Sequence changes in a nanobody designed against a Comamonas DUF3297 family protein

The target was a DUF3297 family protein from Comamonas: MTQPTERPALPDHLSIDPRSPHFVAAVFEHDVGIRFNGQERQDVEEYCVSEGWVKVPAGKTLDRKGRPLLMKLKGTVEAYYR

The starting nanobody, numbered sequentially like the target, was: QVQLQESGGGLVQPGGSLRLSCAASGFDSDIKLMRWYRQAPGEEREFVAFIDIIDDYTNYADSVKGRFTISRDNGKNTLYLQMNSLKPEDTAVYFCVATRNISRGSWGQGTQVTVSS

Predicted complex (target, then binder):
Amino acid sequence: MTQPTERPALPDHLSIDPRSPHFVAAVFEHDVGIRFNGQERQDVEEYCVSEGWVKVPAGKTLDRKGRPLLMKLKGTVEAYYR
Amino acid sequence: QVQLQESGGGLVQPGGSLRLSCAASGFDSDIKLMRWYRQAPGEEREFVAFIDIIDDYTNYADSVKGRFTISRDNGKNTLYLQMNSLKPEDTAVYFCVATRNISRGSWGQGTQVTVSS
Repeated sequence: MTQPTERPALPDHLSIDPRSPHFVAAVFEHDVGIRFNGQERQDVEEYCVSEGWVKVPAGKTLDRKGRPLLMKLKGTVEAYYR
Repeated sequence: QVQLQESGGGLVQPGGSLRLSCAASGFDSDIKLMRWYRQAPGEEREFVAFIDIIDDYTNYADSVKGRFTISRDNGKNTLYLQMNSLKPEDTAVYFCVATRNISRGSWGQGTQVTVSS
């Protein structure tokens, strides 16, 4: 029984973008929760716990690859598996 | 609001094939990934596969690699799962999931796949 290899520890830095070096496919096999400054957020596309930020959509504006432009919010980040 | 409806499930013998479809309505540019999950009776949901909406990058659970193929149509409003070489352990309700971000997904109602002699 080797649960740690099937459900990895949540990374310090994680992105939903599969082409990001911070994308970890095994994490997205599970449900992840994010708290920012103590409040749940459901719009986080990237986070870094040690640097203390999240990236969220900046409205409906798209970048040149068709993805929403992101804004970085500095604060306390907690990631957990639901 | 994305609404998802799966279809194509059914009863099949071991070694057989099925193709599941997931029709999406309300699809928008916020969706990053489309995923398939499955749940057998009395078990937790299990990841099967995902596809990246922008450039069709895919990934599969080890248990289905080489047997299942995820894909999308040209309009990108229908997600497919081609399931070949089916085994009794593939028996489950299969769910389509649209994913916008790290924590939020929209789930379909599921379609039953039963692999039995």

All structures and binding outcomes below were computed, and none was measured.

The first variant was p.Leu33Val + p.Asp55Ser + p.Ile102Trp. In the starting binder, Leu33 touched target Ile16 and Pro18, Asp55 formed a salt bridge with target Arg19, and Ile102 sat among target residues including Leu14, Phe28, Val32, Ile34 and Val44. The model expected binding to fall. It could not place the binder reliably, possibly because tryptophan was too bulky for that hydrophobic pocket. The starting design remained the parent, the best design so far.

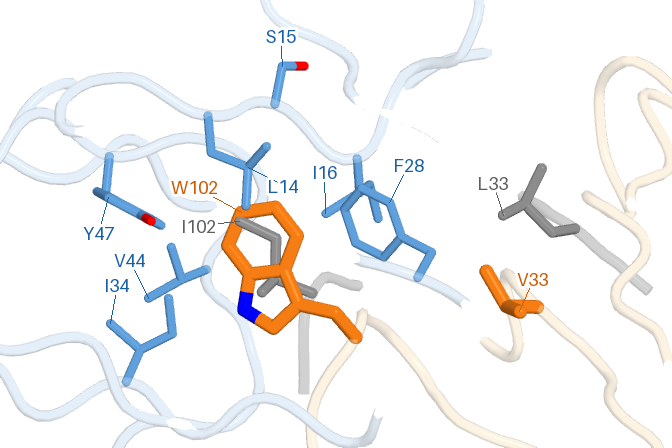
Binder p.Ile102Trp + p.Leu33Val, with old side chains gray, new ones orange, and target residues including Leu14, Ile16 and Phe28 blue. Only one of the repeated predictions is pictured each time, with dashes for its possible hydrogen bonds; the text follows the consensus of the predictions, so the two can differ.

Next came p.Phe50Pro + p.Asp55Leu + p.Arg104Gly. Binder Phe50 had rested on target Phe23 and Ala25, Asp55 had paired with target Arg19, and Arg104 had touched target Gln42. Per the model, these changes probably impaired recognition. Leu55 still reached target Arg19, but Gly104 only grazed the target and Pro50 made no lasting contact, suggesting that lost aromatic packing contributed.

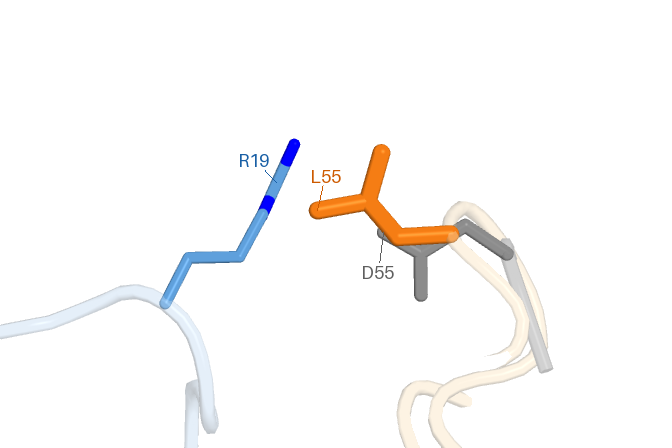
Binder p.Asp55Leu beside target Arg19.

The variant p.Arg35Gly + p.Ile102Arg replaced an arginine hydrogen-bonded to the backbone of target Phe28, along with the isoleucine in the pocket. The predicted binding outlook was strongly negative. No dependable complex emerged. Burying a charge among hydrophobic side chains is costly, though losing the hydrogen bond may also have mattered.

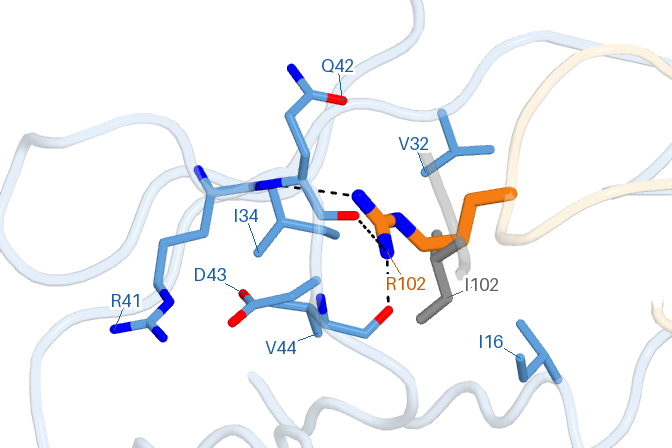
Binder p.Ile102Arg with target Val32, Ile34 and Val44.

In p.Asp55Leu + p.Arg100Tyr, the old aspartate had paired with target Arg19, and the old arginine had just brushed target Glu45. Predicted affinity increased, and this variant became the parent. Leu55 lay against target Pro18 and Arg19, whose ring and carbon chain may suit a nonpolar partner, while Tyr100 stayed marginal. Binder Leu33 and Phe50 also reached target Phe28, and binder Arg35 gained a salt bridge to target Asp31, although binder Tyr37 lost contacts. Neither change could be credited alone.

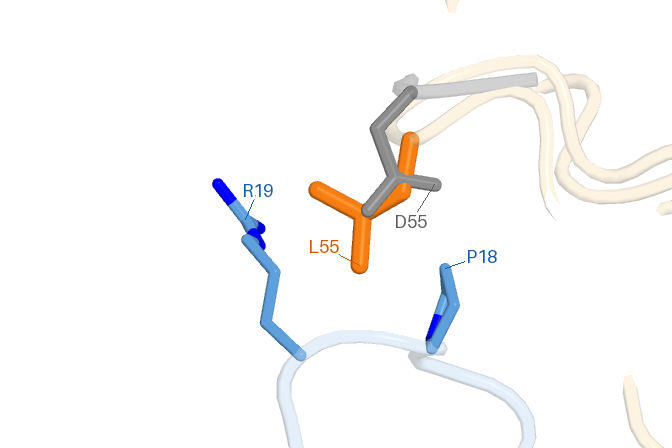
Binder p.Asp55Leu with target Pro18 and Arg19, the old binder superimposed on the new pose.

The changes p.Phe50Met + p.Ser103Gln + p.Arg104Lys followed. Binder Phe50 had covered target Phe23, Ala25 and Phe28, Ser103 had bonded to the backbone of target Arg41, and Arg104 had met target Gln42. The model expected binding to fall. Gln103 added packing on target Ile34, Gln42 and Val44, but Met50 missed target Phe28, Lys104 made little contact, and the salt bridge to target Asp31 disappeared. Those losses plausibly outweighed the gain.

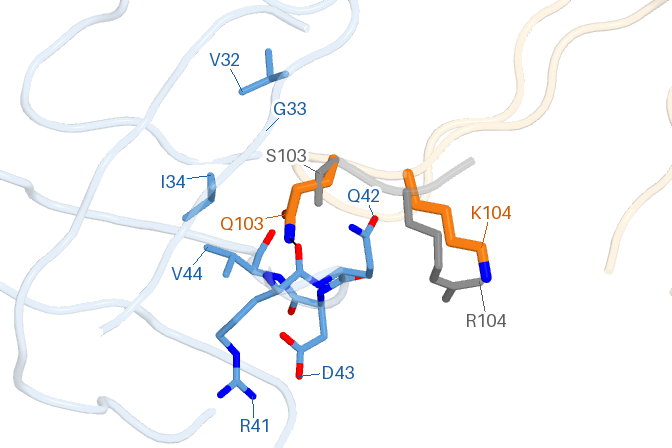
Binder p.Ser103Gln + p.Arg104Lys with target Ile34, Arg41, Gln42 and Val44.

In p.Leu33Ile + p.Asp52Glu, the leucine had touched target Ile16 and Phe28, and the aspartate target Pro18. Per the model, recognition was probably left intact, and the parent was kept. Ile33 met target Phe23 and Phe28, and Glu52 stayed on target Pro18. New backbone hydrogen bonds elsewhere may have offset a lost contact between binder Phe50 and target Phe23.

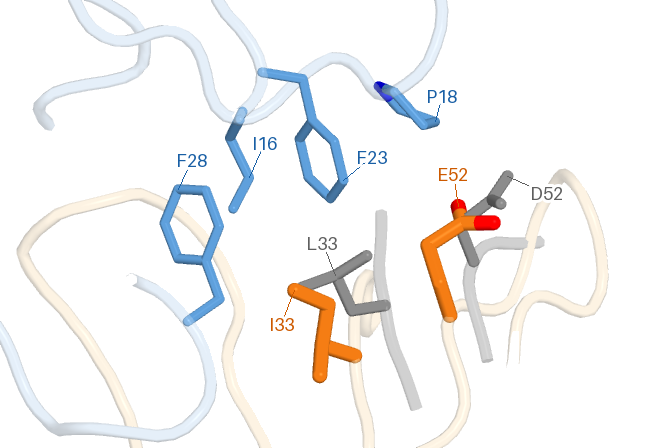
Binder p.Leu33Ile + p.Asp52Glu with target Ile16, Pro18, Phe23 and Phe28.

The variant p.Ser29Lys + p.Phe50Leu altered a serine without stable target contact and the ring lying on target Phe23, Ala25 and Phe28. Its computed binding outlook was likely negative. Lys29 stayed unengaged, the binder shifted, and Leu50 touched target Pro18 and Phe23. The bridge to target Asp31 was lost. Leucine perhaps could not seat the binder as the larger ring had.

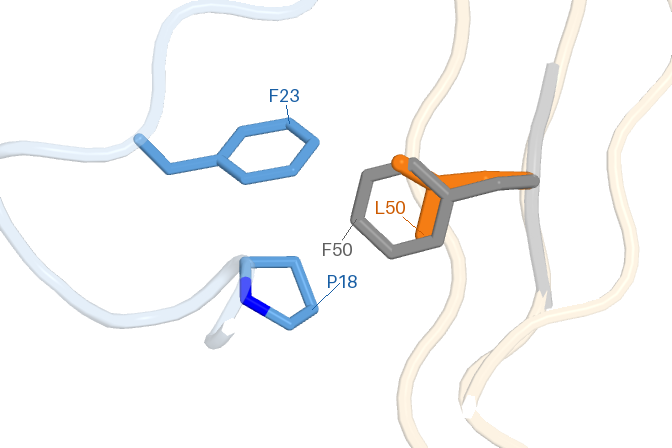
Binder p.Phe50Leu with target Pro18 and Phe23, the old binder superimposed on the new pose.

With p.Phe50Trp + p.Tyr57Val + p.Asn101Gly, the same ring changed again. Binder Tyr57 had touched target Ala25, and Asn101 had bonded to the backbone of target Gln42 while lying along Asp43 to Glu45. Predicted affinity decreased sharply. Trp50 missed target Phe28, Val57 lost steady contact, and Gly101 only skimmed the surface, so packing seemed to thin in both CDR2 and CDR3.

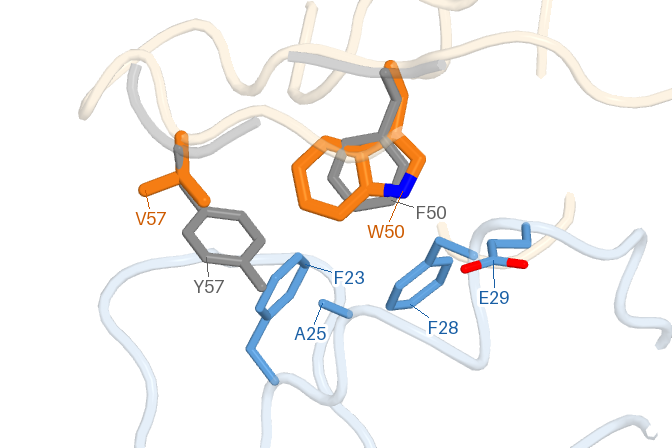
Binder p.Phe50Trp + p.Tyr57Val with target Phe23, Ala25, Phe28 and Glu29.

In p.Ser29Phe + p.Ser103Ile, the first serine had no regular partner, and the second had bonded to the backbone of target Arg41. The model expected binding to rise, and both changes were carried forward. Ile103 nestled against target Ile34, Gln42 and Val44, and its backbone bonded to target Arg82. Phe29 made no steady contact, so added packing at 103 was the likelier cause, though it was not isolated.

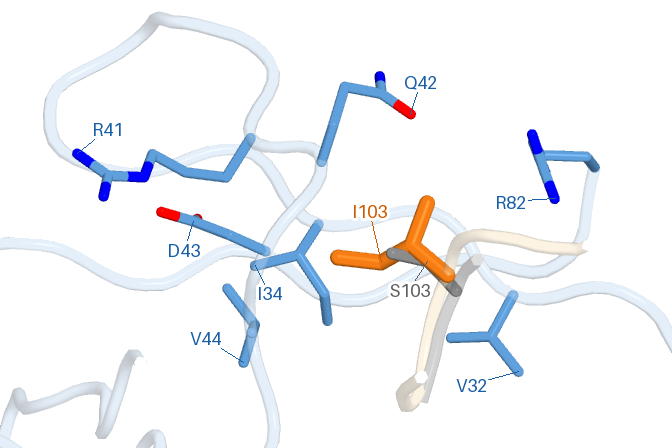
Binder p.Ser103Ile with target Ile34, Gln42, Val44 and Arg82.

The variant p.Asp52Glu + p.Asn101Ser changed the aspartate on target Pro18 and the asparagine along target Gln42 to Glu45. Per the model, it probably impaired recognition severely. Glu52 kept its contact, and Ser101 kept the backbone hydrogen bond but no longer packed against target Val44 or Glu45. Binder Leu33 also left target Phe23. These modest losses hardly explained so large a drop.

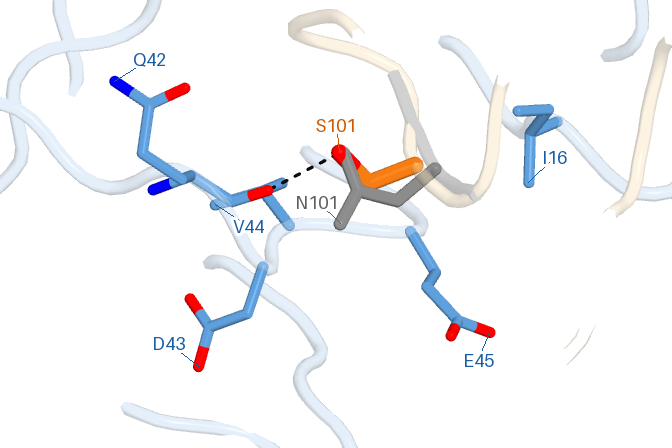
Binder p.Asn101Ser with target Gln42, Asp43, Val44 and Glu45.

The pair p.Leu33Ile + p.Asp52Glu then recurred on the current parent, where Leu33 touched target Ile16, Phe23 and Phe28, and Asp52 touched target Pro18. The predicted binding outlook was strongly negative. Both new residues kept those partners, and only the contact of binder Asn101 with target Glu45 vanished. The contacts did not explain why a pair tolerated by the previous parent fared so badly here.

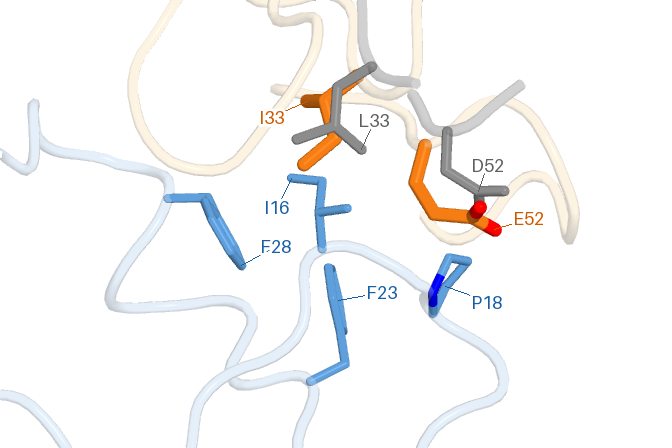
Binder p.Leu33Ile + p.Asp52Glu near target Ile16, Pro18, Phe23 and Phe28.

In p.Leu33Ile + p.Asn101Ser, the leucine on target Ile16, Phe23 and Phe28 changed together with the asparagine along target Gln42 to Glu45. Modelled affinity decreased greatly. The binder had no reliable placement, leaving no contacts to interpret. Disturbing CDR1 and CDR3 together may have been too much for this parent.

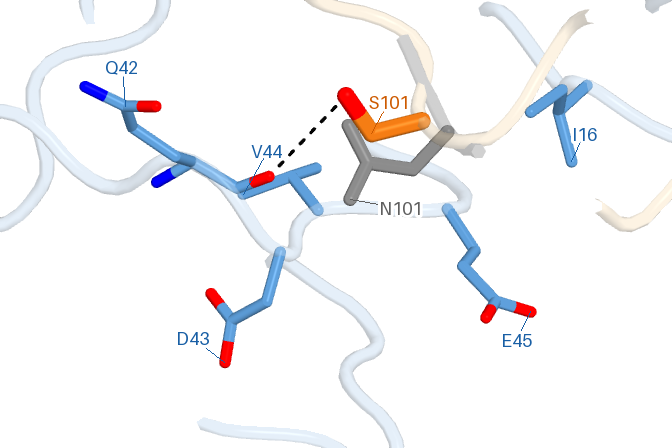
Binder p.Asn101Ser near target Ile16 and Gln42 to Glu45.

The variant p.Asn101Ser + p.Ile103Asp + p.Arg104Ser lay wholly in CDR3. Binder Asn101 had run along target Gln42 to Glu45, Ile103 had touched target Ile34, Gln42, Val44 and Arg82, and Arg104 had leaned on target Gln42. The model expected binding to rise, and this became the parent. Asp103 kept the packing, added target Gly33, and hydrogen-bonded to the backbone of target Gln42, Asp43 and Val44. Ser101 and Ser104 both bonded to the backbone of target Gln42. A carboxylate can accept hydrogen bonds from successive backbone amides, and this network may explain why Ser101 was accommodated here.

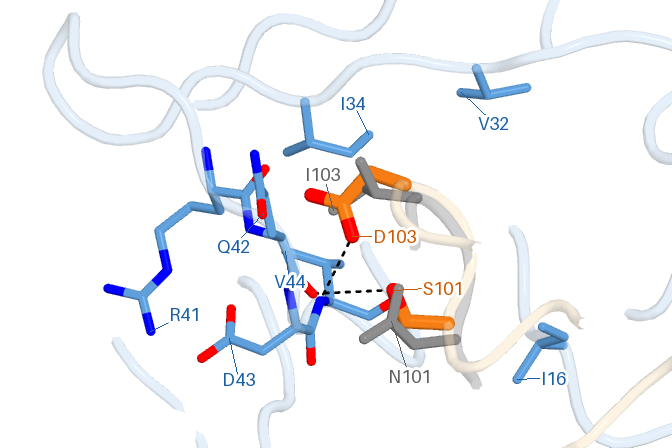
Binder p.Ile103Asp + p.Asn101Ser with target Ile34, Gln42, Asp43 and Val44.

In p.Asp52Glu + p.Ile53Val, the aspartate had touched target Pro18, while the isoleucine had no lasting contact. Per the model, recognition probably stayed intact, and the parent was retained. Glu52 remained on target Pro18 and Val53 stayed unengaged, consistent with conservative changes, although binder Ser101 lost its bond to target Gln42.

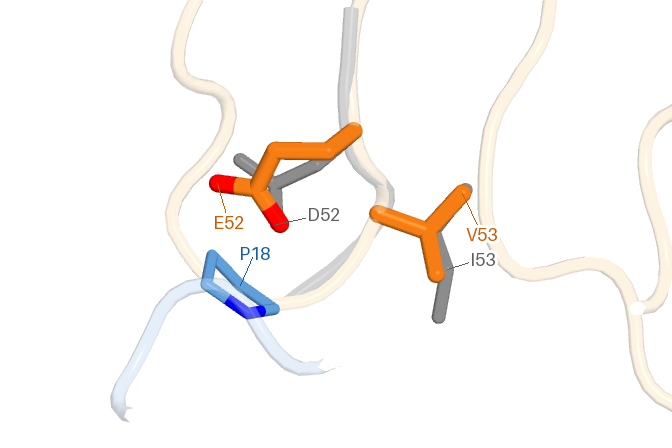
Binder p.Asp52Glu + p.Ile53Val with target Pro18.

The changes p.Phe50Lys + p.Asp103Tyr replaced the ring on target Phe23, Ala25 and Phe28 and the aspartate bonded to target Gln42 to Val44. The computed binding outlook was strongly negative. The binder moved, Lys50 found no stable partner, and Tyr103 met target Glu40, Gln42 and Arg82 without the old backbone bonds. Lysine probably suited the nonpolar patch poorly, and tyrosine apparently could not stand in for the compact carboxylate.

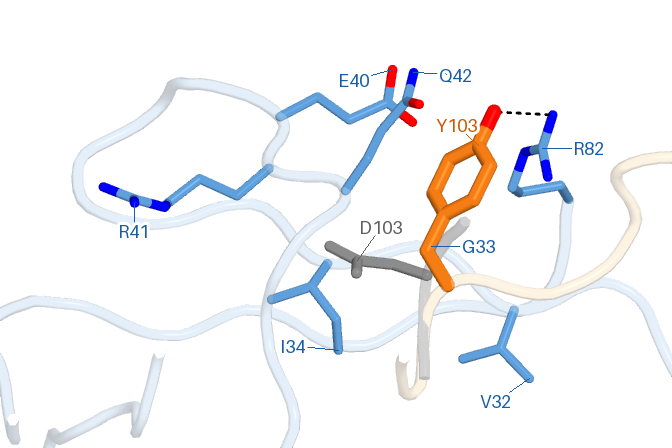
Binder p.Asp103Tyr with target Glu40, Gln42 and Arg82.

In p.Leu55Trp + p.Ser101Glu, the leucine had rested on target Pro18 and Arg19, and the serine had bonded to the backbone of target Gln42. Predicted affinity decreased. Trp55 bonded to the backbone of target Pro18 but left Arg19, while Glu101 lost the serine's bond and sat near target Glu45. Repulsion between those acids may have contributed, as may the polar contacts lost by binder Arg35 and Tyr37.

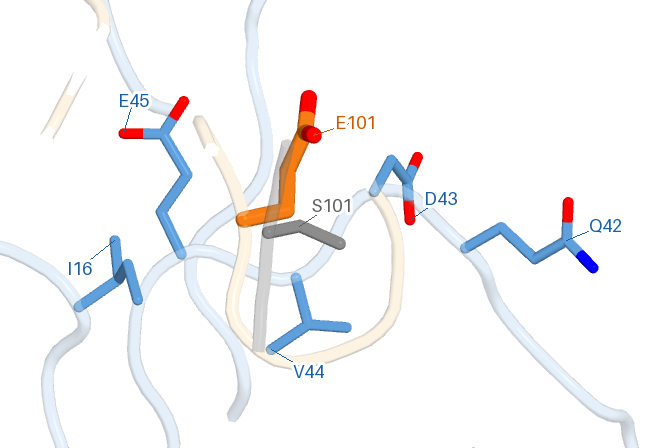
Binder p.Ser101Glu with target Gln42, Asp43, Val44 and Glu45.

The variant p.Asp52Glu + p.Gly105Ser altered the aspartate on target Pro18 and a glycine with no regular partner. The model expected binding to hold, and the parent stayed. Glu52 kept the same contact and Ser105 gained none. Binder Tyr57 lost touch with target Phe23, apparently at little cost.

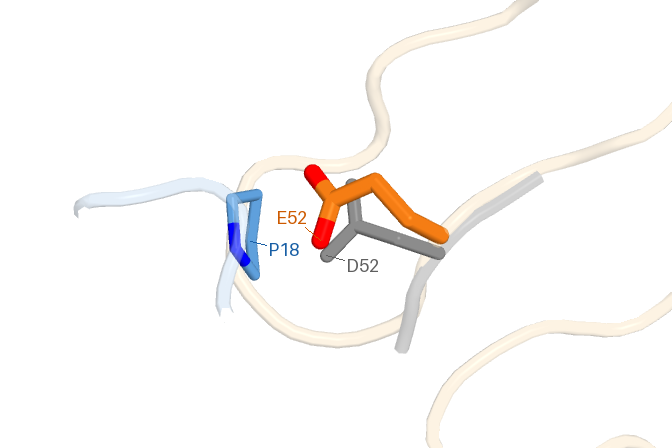
Binder p.Asp52Glu beside target Pro18.

In p.Leu33Ile + p.Ile54Ser + p.Gly105Ser, Leu33 had touched target Ile16 and Phe28, Ile54 had covered target Pro18 and Arg19, and Gly105 had been unengaged. Per the model, recognition was probably much impaired. Ile33 kept both partners and Ser105 brushed target Asp31, but Ser54 made no steady contact. Lost hydrophobic packing at 54 was a plausible cause, though Ile33 had appeared in other large declines.

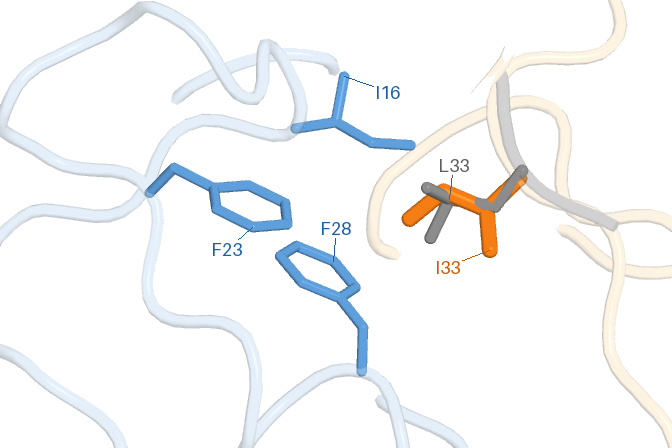
Binder p.Leu33Ile with target Ile16, Phe23 and Phe28.

The best design overall carried p.Ser29Phe + p.Asp55Leu + p.Arg100Tyr + p.Asn101Ser + p.Ser103Asp + p.Arg104Ser. It was predicted to bind far better than the start, with a confidently modelled interface. Its sequence was: QVQLQESGGGLVQPGGSLRLSCAASGFDFDIKLMRWYRQAPGEEREFVAFIDIILDYTNYADSVKGRFTISRDNGKNTLYLQMNSLKPEDTAVYFCVATYSIDSGSWGQGTQVTVSS

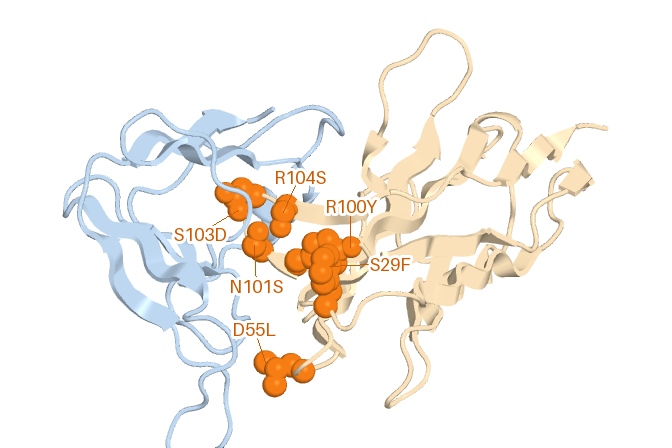
The whole final complex, with the target pale blue, the binder pale orange, and side chains that differ from the start as orange spheres.

The predictions favored a CDR3 with Ile102 in the target's hydrophobic pocket and its backbone paired with target Val44. Around it, they favored the short polar set of Ser101, Asp103 and Ser104, bonding to the backbone of target Gln42 to Val44. Elsewhere they favored binder Phe50 on target Phe23, Ala25 and Phe28, binder Leu33 on target Ile16 and Phe28, and aliphatic side chains at binder positions 54 and 55 over target Pro18 and Arg19. Binder Lys32 and Arg35 supplied positive partners for target Glu45 and Asp31.

The predictions disfavored every variant that replaced binder Phe50, as well as those with tryptophan or arginine at 102, glycine or glutamate at 101, tyrosine at 103, or serine at 54. Binder Ile33 and Glu52 appeared only in neutral or much poorer variants. Because changes always came in groups, these preferences were inferences, and some depended on the parent.